Changing a minibinder against the flavodoxin WrbA

The target is the multimeric flavodoxin WrbA from Desulfocapsaceae, possibly one domain of it: MKILVILGSPRKNGNSESVARLVADQLQQNLGASVDVIRLARHRIAPCIACGGCAKTGLCVIEDDMGELYPVIDTADIILLASPTYFYGLSAQTKEFIDRIQARWSRKYLLGIRLREQDRRRGYLICTAATQGKRLFDGSILVAKSFFDAIDVGYGGELLIRGVDEKGAVQTRPGEVQRASDFARQITEDFRS

The starting binder has 63 residues: GRYQDVYFVFYNRKRKKFYKFLVRFRRSDYSMRSIIRAYRRLKRRYFGRDARNVRGYNVVVLR

The two are predicted to dock like this:
Amino acid sequence: MKILVILGSPRKNGNSESVARLVADQLQQNLGASVDVIRLARHRIAPCIACGGCAKTGLCVIEDDMGELYPVIDTADIILLASPTYFYGLSAQTKEFIDRIQARWSRKYLLGIRLREQDRRRGYLICTAATQGKRLFDGSILVAKSFFDAIDVGYGGELLIRGVDEKGAVQTRPGEVQRASDFARQITEDFRS
Amino acid sequence: GRYQDVYFVFYNRKRKKFYKFLVRFRRSDYSMRSIIRAYRRLKRRYFGRDARNVRGYNVVVLR
Repeated sequence: MKILVILGSPRKNGNSESVARLVADQLQQNLGASVDVIRLARHRIAPCIACGGCAKTGLCVIEDDMGELYPVIDTADIILLASPTYFYGLSAQTKEFIDRIQARWSRKYLLGIRLREQDRRRGYLICTAATQGKRLFDGSILVAKSFFDAIDVGYGGELLIRGVDEKGAVQTRPGEVQRASDFARQITEDFRS
Repeated sequence: GRYQDVYFVFYNRKRKKFYKFLVRFRRSDYSMRSIIRAYRRLKRRYFGRDARNVRGYNVVVLR
């Protein structure tokens, strides 16, 4: 079993990354799974240019680091998409990556190609925000659901953490650490049943 | 078992042809790093200069 963590934070060791790693570490222990990490800020990924070049092939015409990430996504059984909240949405790095999934959407919906016959893969969203506002995550949840649908991965749910700003804030809050552990237990139960 | 078998599927845009390669990973070395390394090795080894026309299509995980 393979867990893929996609880190959308532009900075290392931010709160969204810290939460994602707590969840992934617990899943690794519970499931005996291996963990792979994509740090999006470390990859050269151009935004989608709306060229339509993937419509007939399911392949993006842009040659950059995204080309090597498609195979990594294909091999994952559990996908954790983690991002801080900027302006009620996912980070710019995360959204650029997601827009390049247009090639996978074309493969699924225009070409009718499925990756796996019996598919138990699940995707999960992990978001943090510095504030306590209502509806902070509504847009990010919609984007995440669309992302997982486009890669043909079932959406398993989300973990949404408010009121964390400075690096390390989550780790000084036992309640939020417990929420991450509870989320990992829920995911573990989904795959054990 | 001790192994994970996968197919790497490539498309050559110049030749307009699909190419499929069976790769066996040890489960102890079945990681993002080893997947990318295998992807790069297959492109270089089997396509040479033509690798610039080659795109990864998908990776099929076998039982």

The site has a helical part, including E68, P71, V72, D74 and T75, flanked by strand residues K2 and D36 and by loops carrying L59, E63, L115 and R116. The binder meets it mainly with its first helix and third strand. All structures and outcomes here are computational predictions, and none comes from an experiment.

The first design makes R55Q/Y57F in the binder's third strand and ranks better than the start. R55 forms a salt bridge with target E63 and a hydrogen bond to the backbone of target V61. Neutral Q55 bonds to the backbone of target C60 instead, still resting against L59. F57, lacking the hydroxyl, keeps its backbone bonds to target R104 and R107 and trades contact with L59 for L111. Neither change can be credited alone, and both carry forward in what is now the current lead.

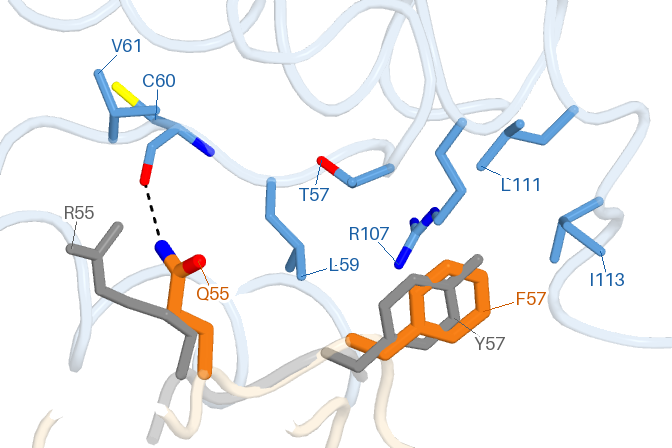
R55Q/Y57F near target L59, C60 and R107, with old side chains gray, new ones orange and target residues blue. Dashes in these pictures mark polar contacts in a single prediction; the discussion ignores those that don't recur across predictions.

N58A, in the same strand, ranks better and is kept. N58 lies against target L115, whereas A58 touches P71 and makes a backbone hydrogen bond to D74. Binder F57 takes up the L115 contact, though it loses its bond to R107. A small nonpolar side chain probably lets the strand settle against the target helix.

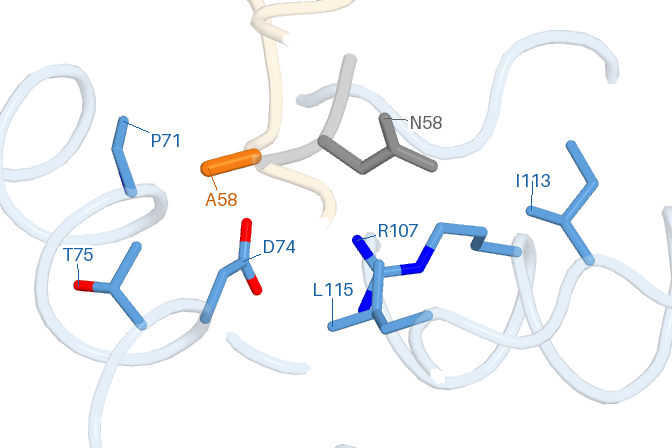
N58A with target P71, D74 and L115.

With Y30G, in the loop before the binder's first helix, the design ranks far worse. Y30 leans on target K2 and bonds to it through the backbone, but the glycine variant has no reliable predicted placement. Removing the ring and loosening the loop may both contribute.

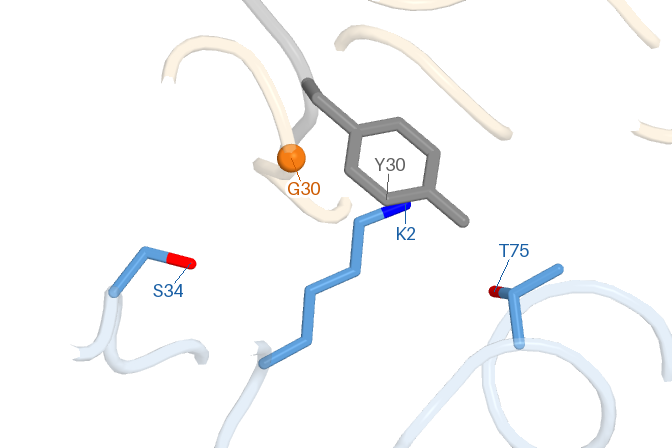
Y30G with target K2, S34 and T75.

M32D, in the first helix, ranks far worse than the current lead. M32 touches target D36 and V72 and makes a backbone bond to D36. With aspartate, no convincing complex emerges, plausibly because two negative charges would sit side by side.

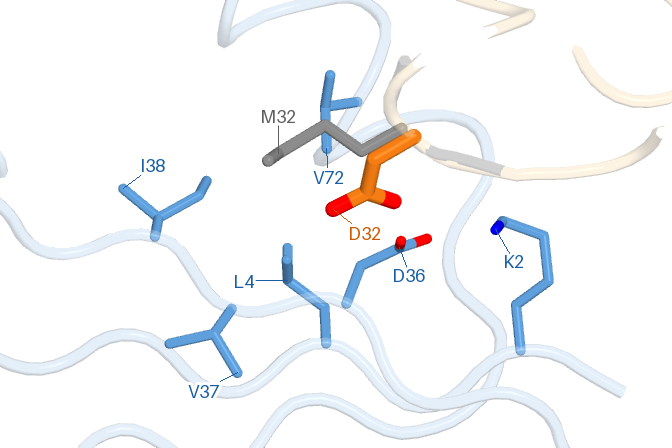
M32D laid onto the earlier pose, near target D36, I38 and V72.

The loop change Y30N ranks worse. Asparagine keeps both the backbone bond and the contact with target K2, and binder V6 gains a contact with T75, so the contacts do not explain the decline. An aromatic ring may cover the lysine's hydrocarbon chain more fully than a small amide can.

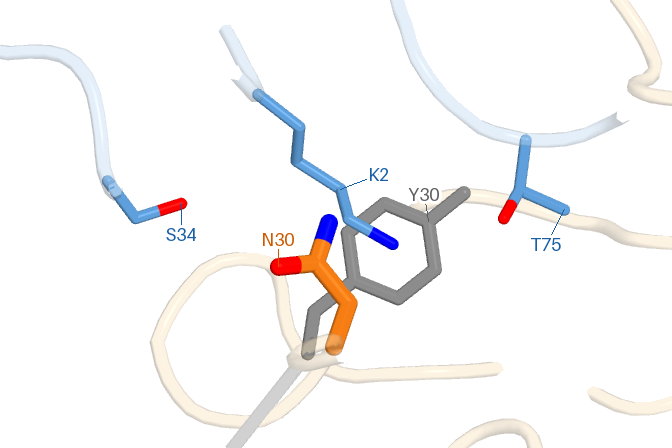
Y30N with target K2, S34 and T75.

V54R, in the third strand, leaves the ranking about level and is not kept. Both valine and arginine only graze target E63. Binder K43 gains a salt bridge to E63 while Q55 loses its contacts with target L59 and C60, so gains and losses may cancel.

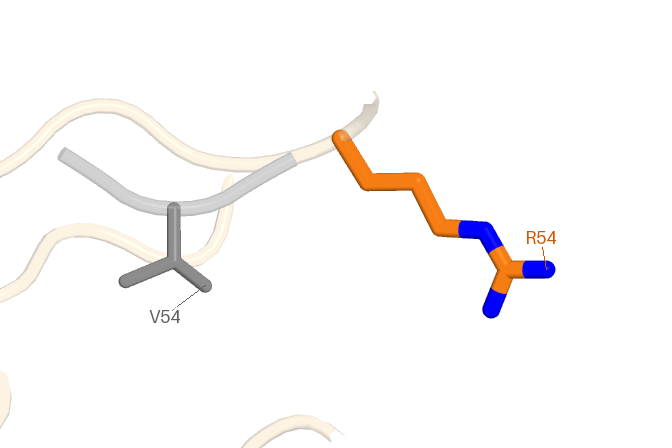
V54R with the old binder laid onto the new pose and no target residue close enough to draw.

Together, A58M/L62F rank far worse. M58 keeps the contacts with target P71 and D74 and also reaches T75, while F62, in the binder's terminal loop, meets target R116 as leucine does. Elsewhere, binder Y30 swaps its bond to K2 for one to T75, and binder I36 and Y39 lose contact with target E68 and G67. Added bulk may shift the binder, though either change could be responsible.

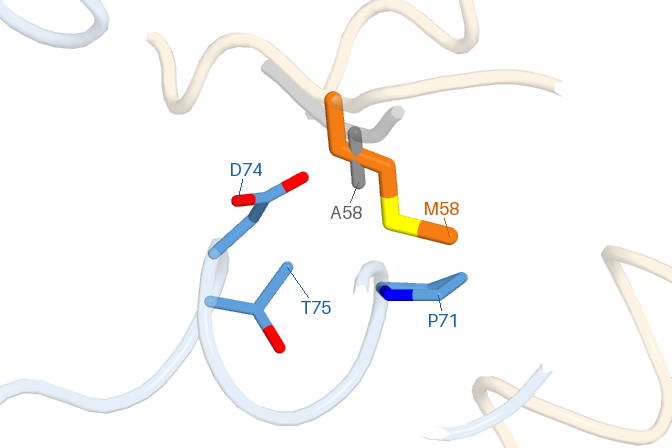
A58M with target P71, D74 and T75.

The third-strand change Q55D gives a far worse ranking. In the current lead, Q55 touches target L59 and bonds to the backbone of target C60 and I62. The aspartate variant cannot be placed with confidence. Arginine and glutamine can both donate hydrogen bonds to this loop, whereas aspartate is shorter, normally cannot donate, and may be repelled by target E63.

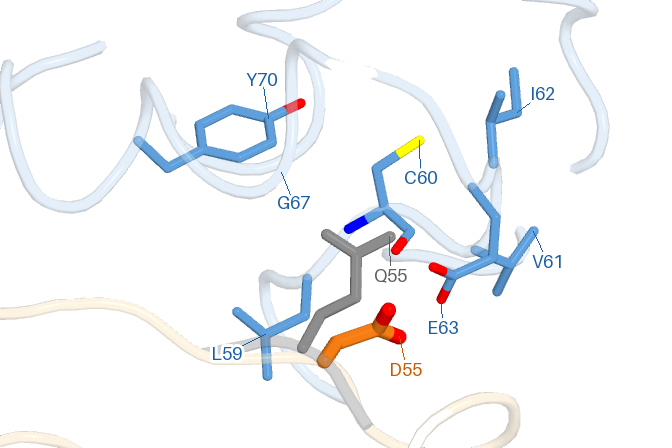
Q55D laid onto the earlier pose, near target C60, I62 and E63.

R40K, in the first helix, ranks about the same, so arginine stays. Lysine preserves the salt bridge with target E68 while losing arginine's additional packing against it. Either positive side chain appears to serve.

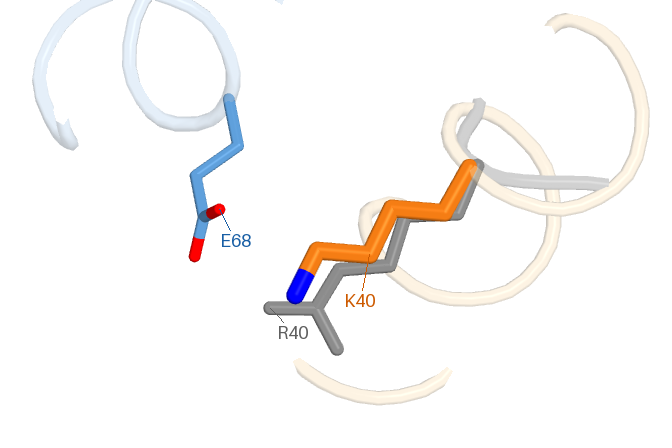
R40K with target E68.

The ranking is essentially unchanged by R52K, in the loop before the third strand, and the current lead stands. Both residues merely brush target E63, so keeping the charge at this peripheral position probably disturbs little.

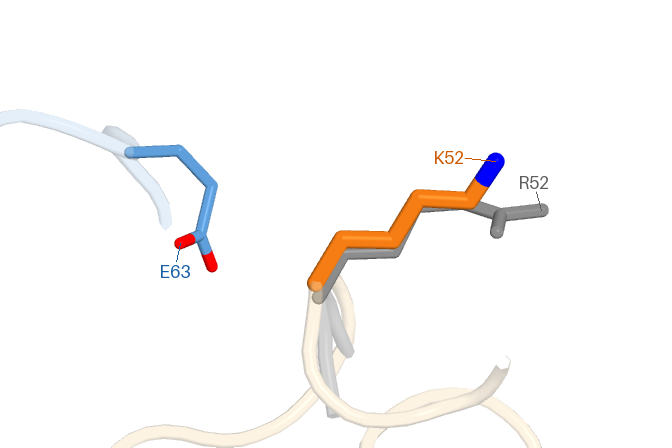
R52K with target E63.

Y11T/I36T ranks far worse. Binder Y11, on the first strand, covers target T57 and L59, and binder I36, on the first helix, lies against target E68 and V72. The double variant finds no dependable binding position. Smaller, polar threonines would reduce packing in two places, but their separate effects are unknown.

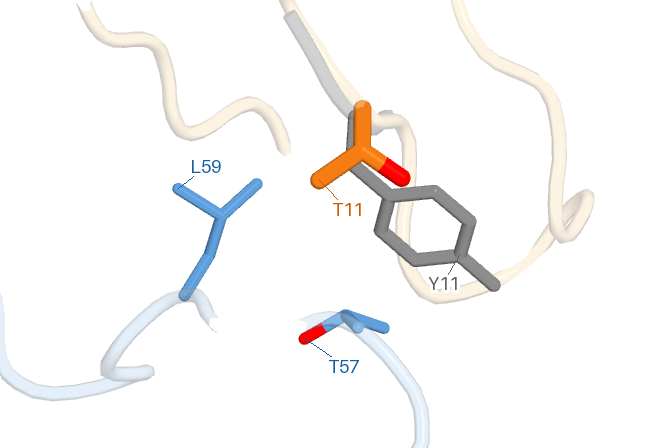
Y11T laid onto the earlier pose, near target T57 and L59.

F18Y, on the second strand, ranks better and joins the current lead. F18 only skims target T57 and L59, and Y18 is similarly distant from K56 and T57. Binder Q55 exchanges its bond to target C60 for one to E63, while binder F57 and L62 stop packing against R107 and R116. The benefit may be indirect, since the contacts offer no clear reason for it.

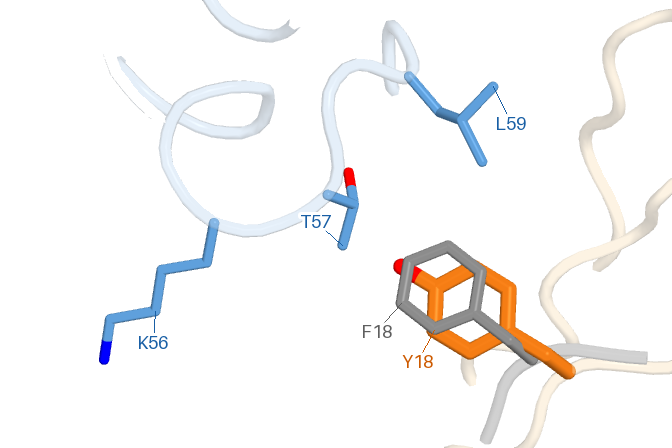
F18Y with target K56, T57 and L59.

A far worse ranking follows L62R in the binder's terminal loop. Leucine lightly touches target R116 and D119, but arginine makes no lasting contact, and binder Q55 loses its bond to E63. Repulsion from R116 may outweigh any attraction to D119, although such slight contacts hardly account for so large a decline.

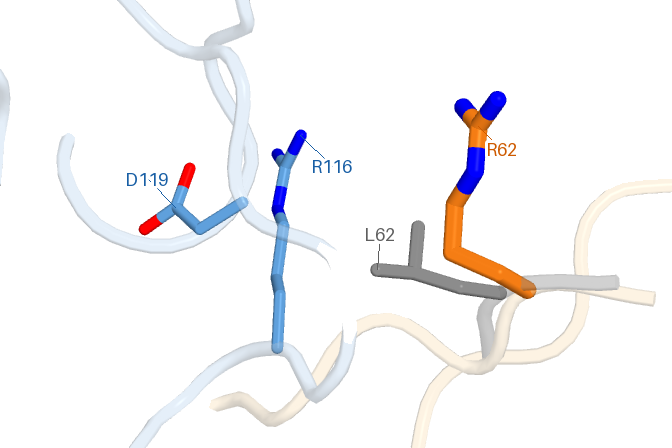
L62R with target R116 and D119.

Y30N, now made in the lead carrying Y18, ranks far worse. The backbone bond to target K2 survives and binder V6 again reaches T75, but this time the packing on K2 disappears, as does that of binder F57 on L115. The backbone bond alone seems insufficient to replace what tyrosine provides.

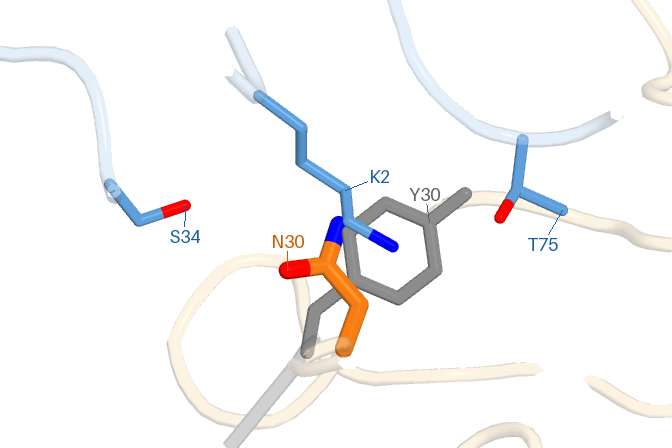
Y30N in the Y18 background, with target K2, S34 and T75.

M32A, in the first helix, ranks better and is kept. Methionine in the current lead touches target D36, V37, I38 and V72. Alanine gives up V37 and I38 but retains the other contacts and the backbone bond to D36. A small residue may let the helix sit more comfortably. This also suggests that aspartate's penalty here comes from its charge or polarity rather than from losing methionine's bulk.

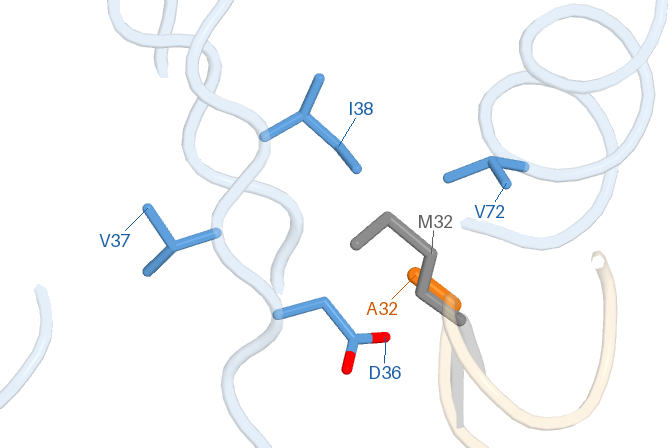
M32A with target D36, V37, I38 and V72.

The best design overall carries F18Y/M32A/R55Q/Y57F/N58A and ranks far better than the start, with a confidently predicted interface: GRYQDVYFVFYNRKRKKYYKFLVRFRRSDYSARSIIRAYRRLKRRYFGRDARNVQGFAVVVLR

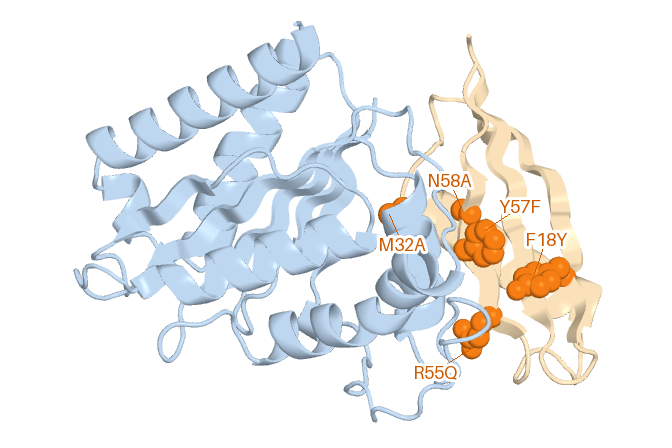
The final complex, with the target pale blue, the binder pale orange and side chains differing from the start as orange spheres.

For this target, the predictions favor small nonpolar side chains where the binder's backbone bonds to an acid: A32 at target D36 and A58 at target D74. They favor tyrosine at binder position 30, against target K2, and at the peripheral position 18. Binder Q55 and F57, favored as a pair, supply a hydrogen bond to target E63 and packing on L59 and L115.

The modelled interface also rests on binder I35, I36 and Y39 covering the target helix from G67 to T75, and on binder Y11 covering T57 and L59. Either arginine or lysine at binder position 40 pairs with target E68, and binder K43 pairs with E63. The predictions disfavor aspartate at binder positions 32 and 55, glycine or asparagine at 30, and arginine in place of leucine at 62. They also weigh against enlarging 58 and 62 together, or replacing both 11 and 36 with threonine.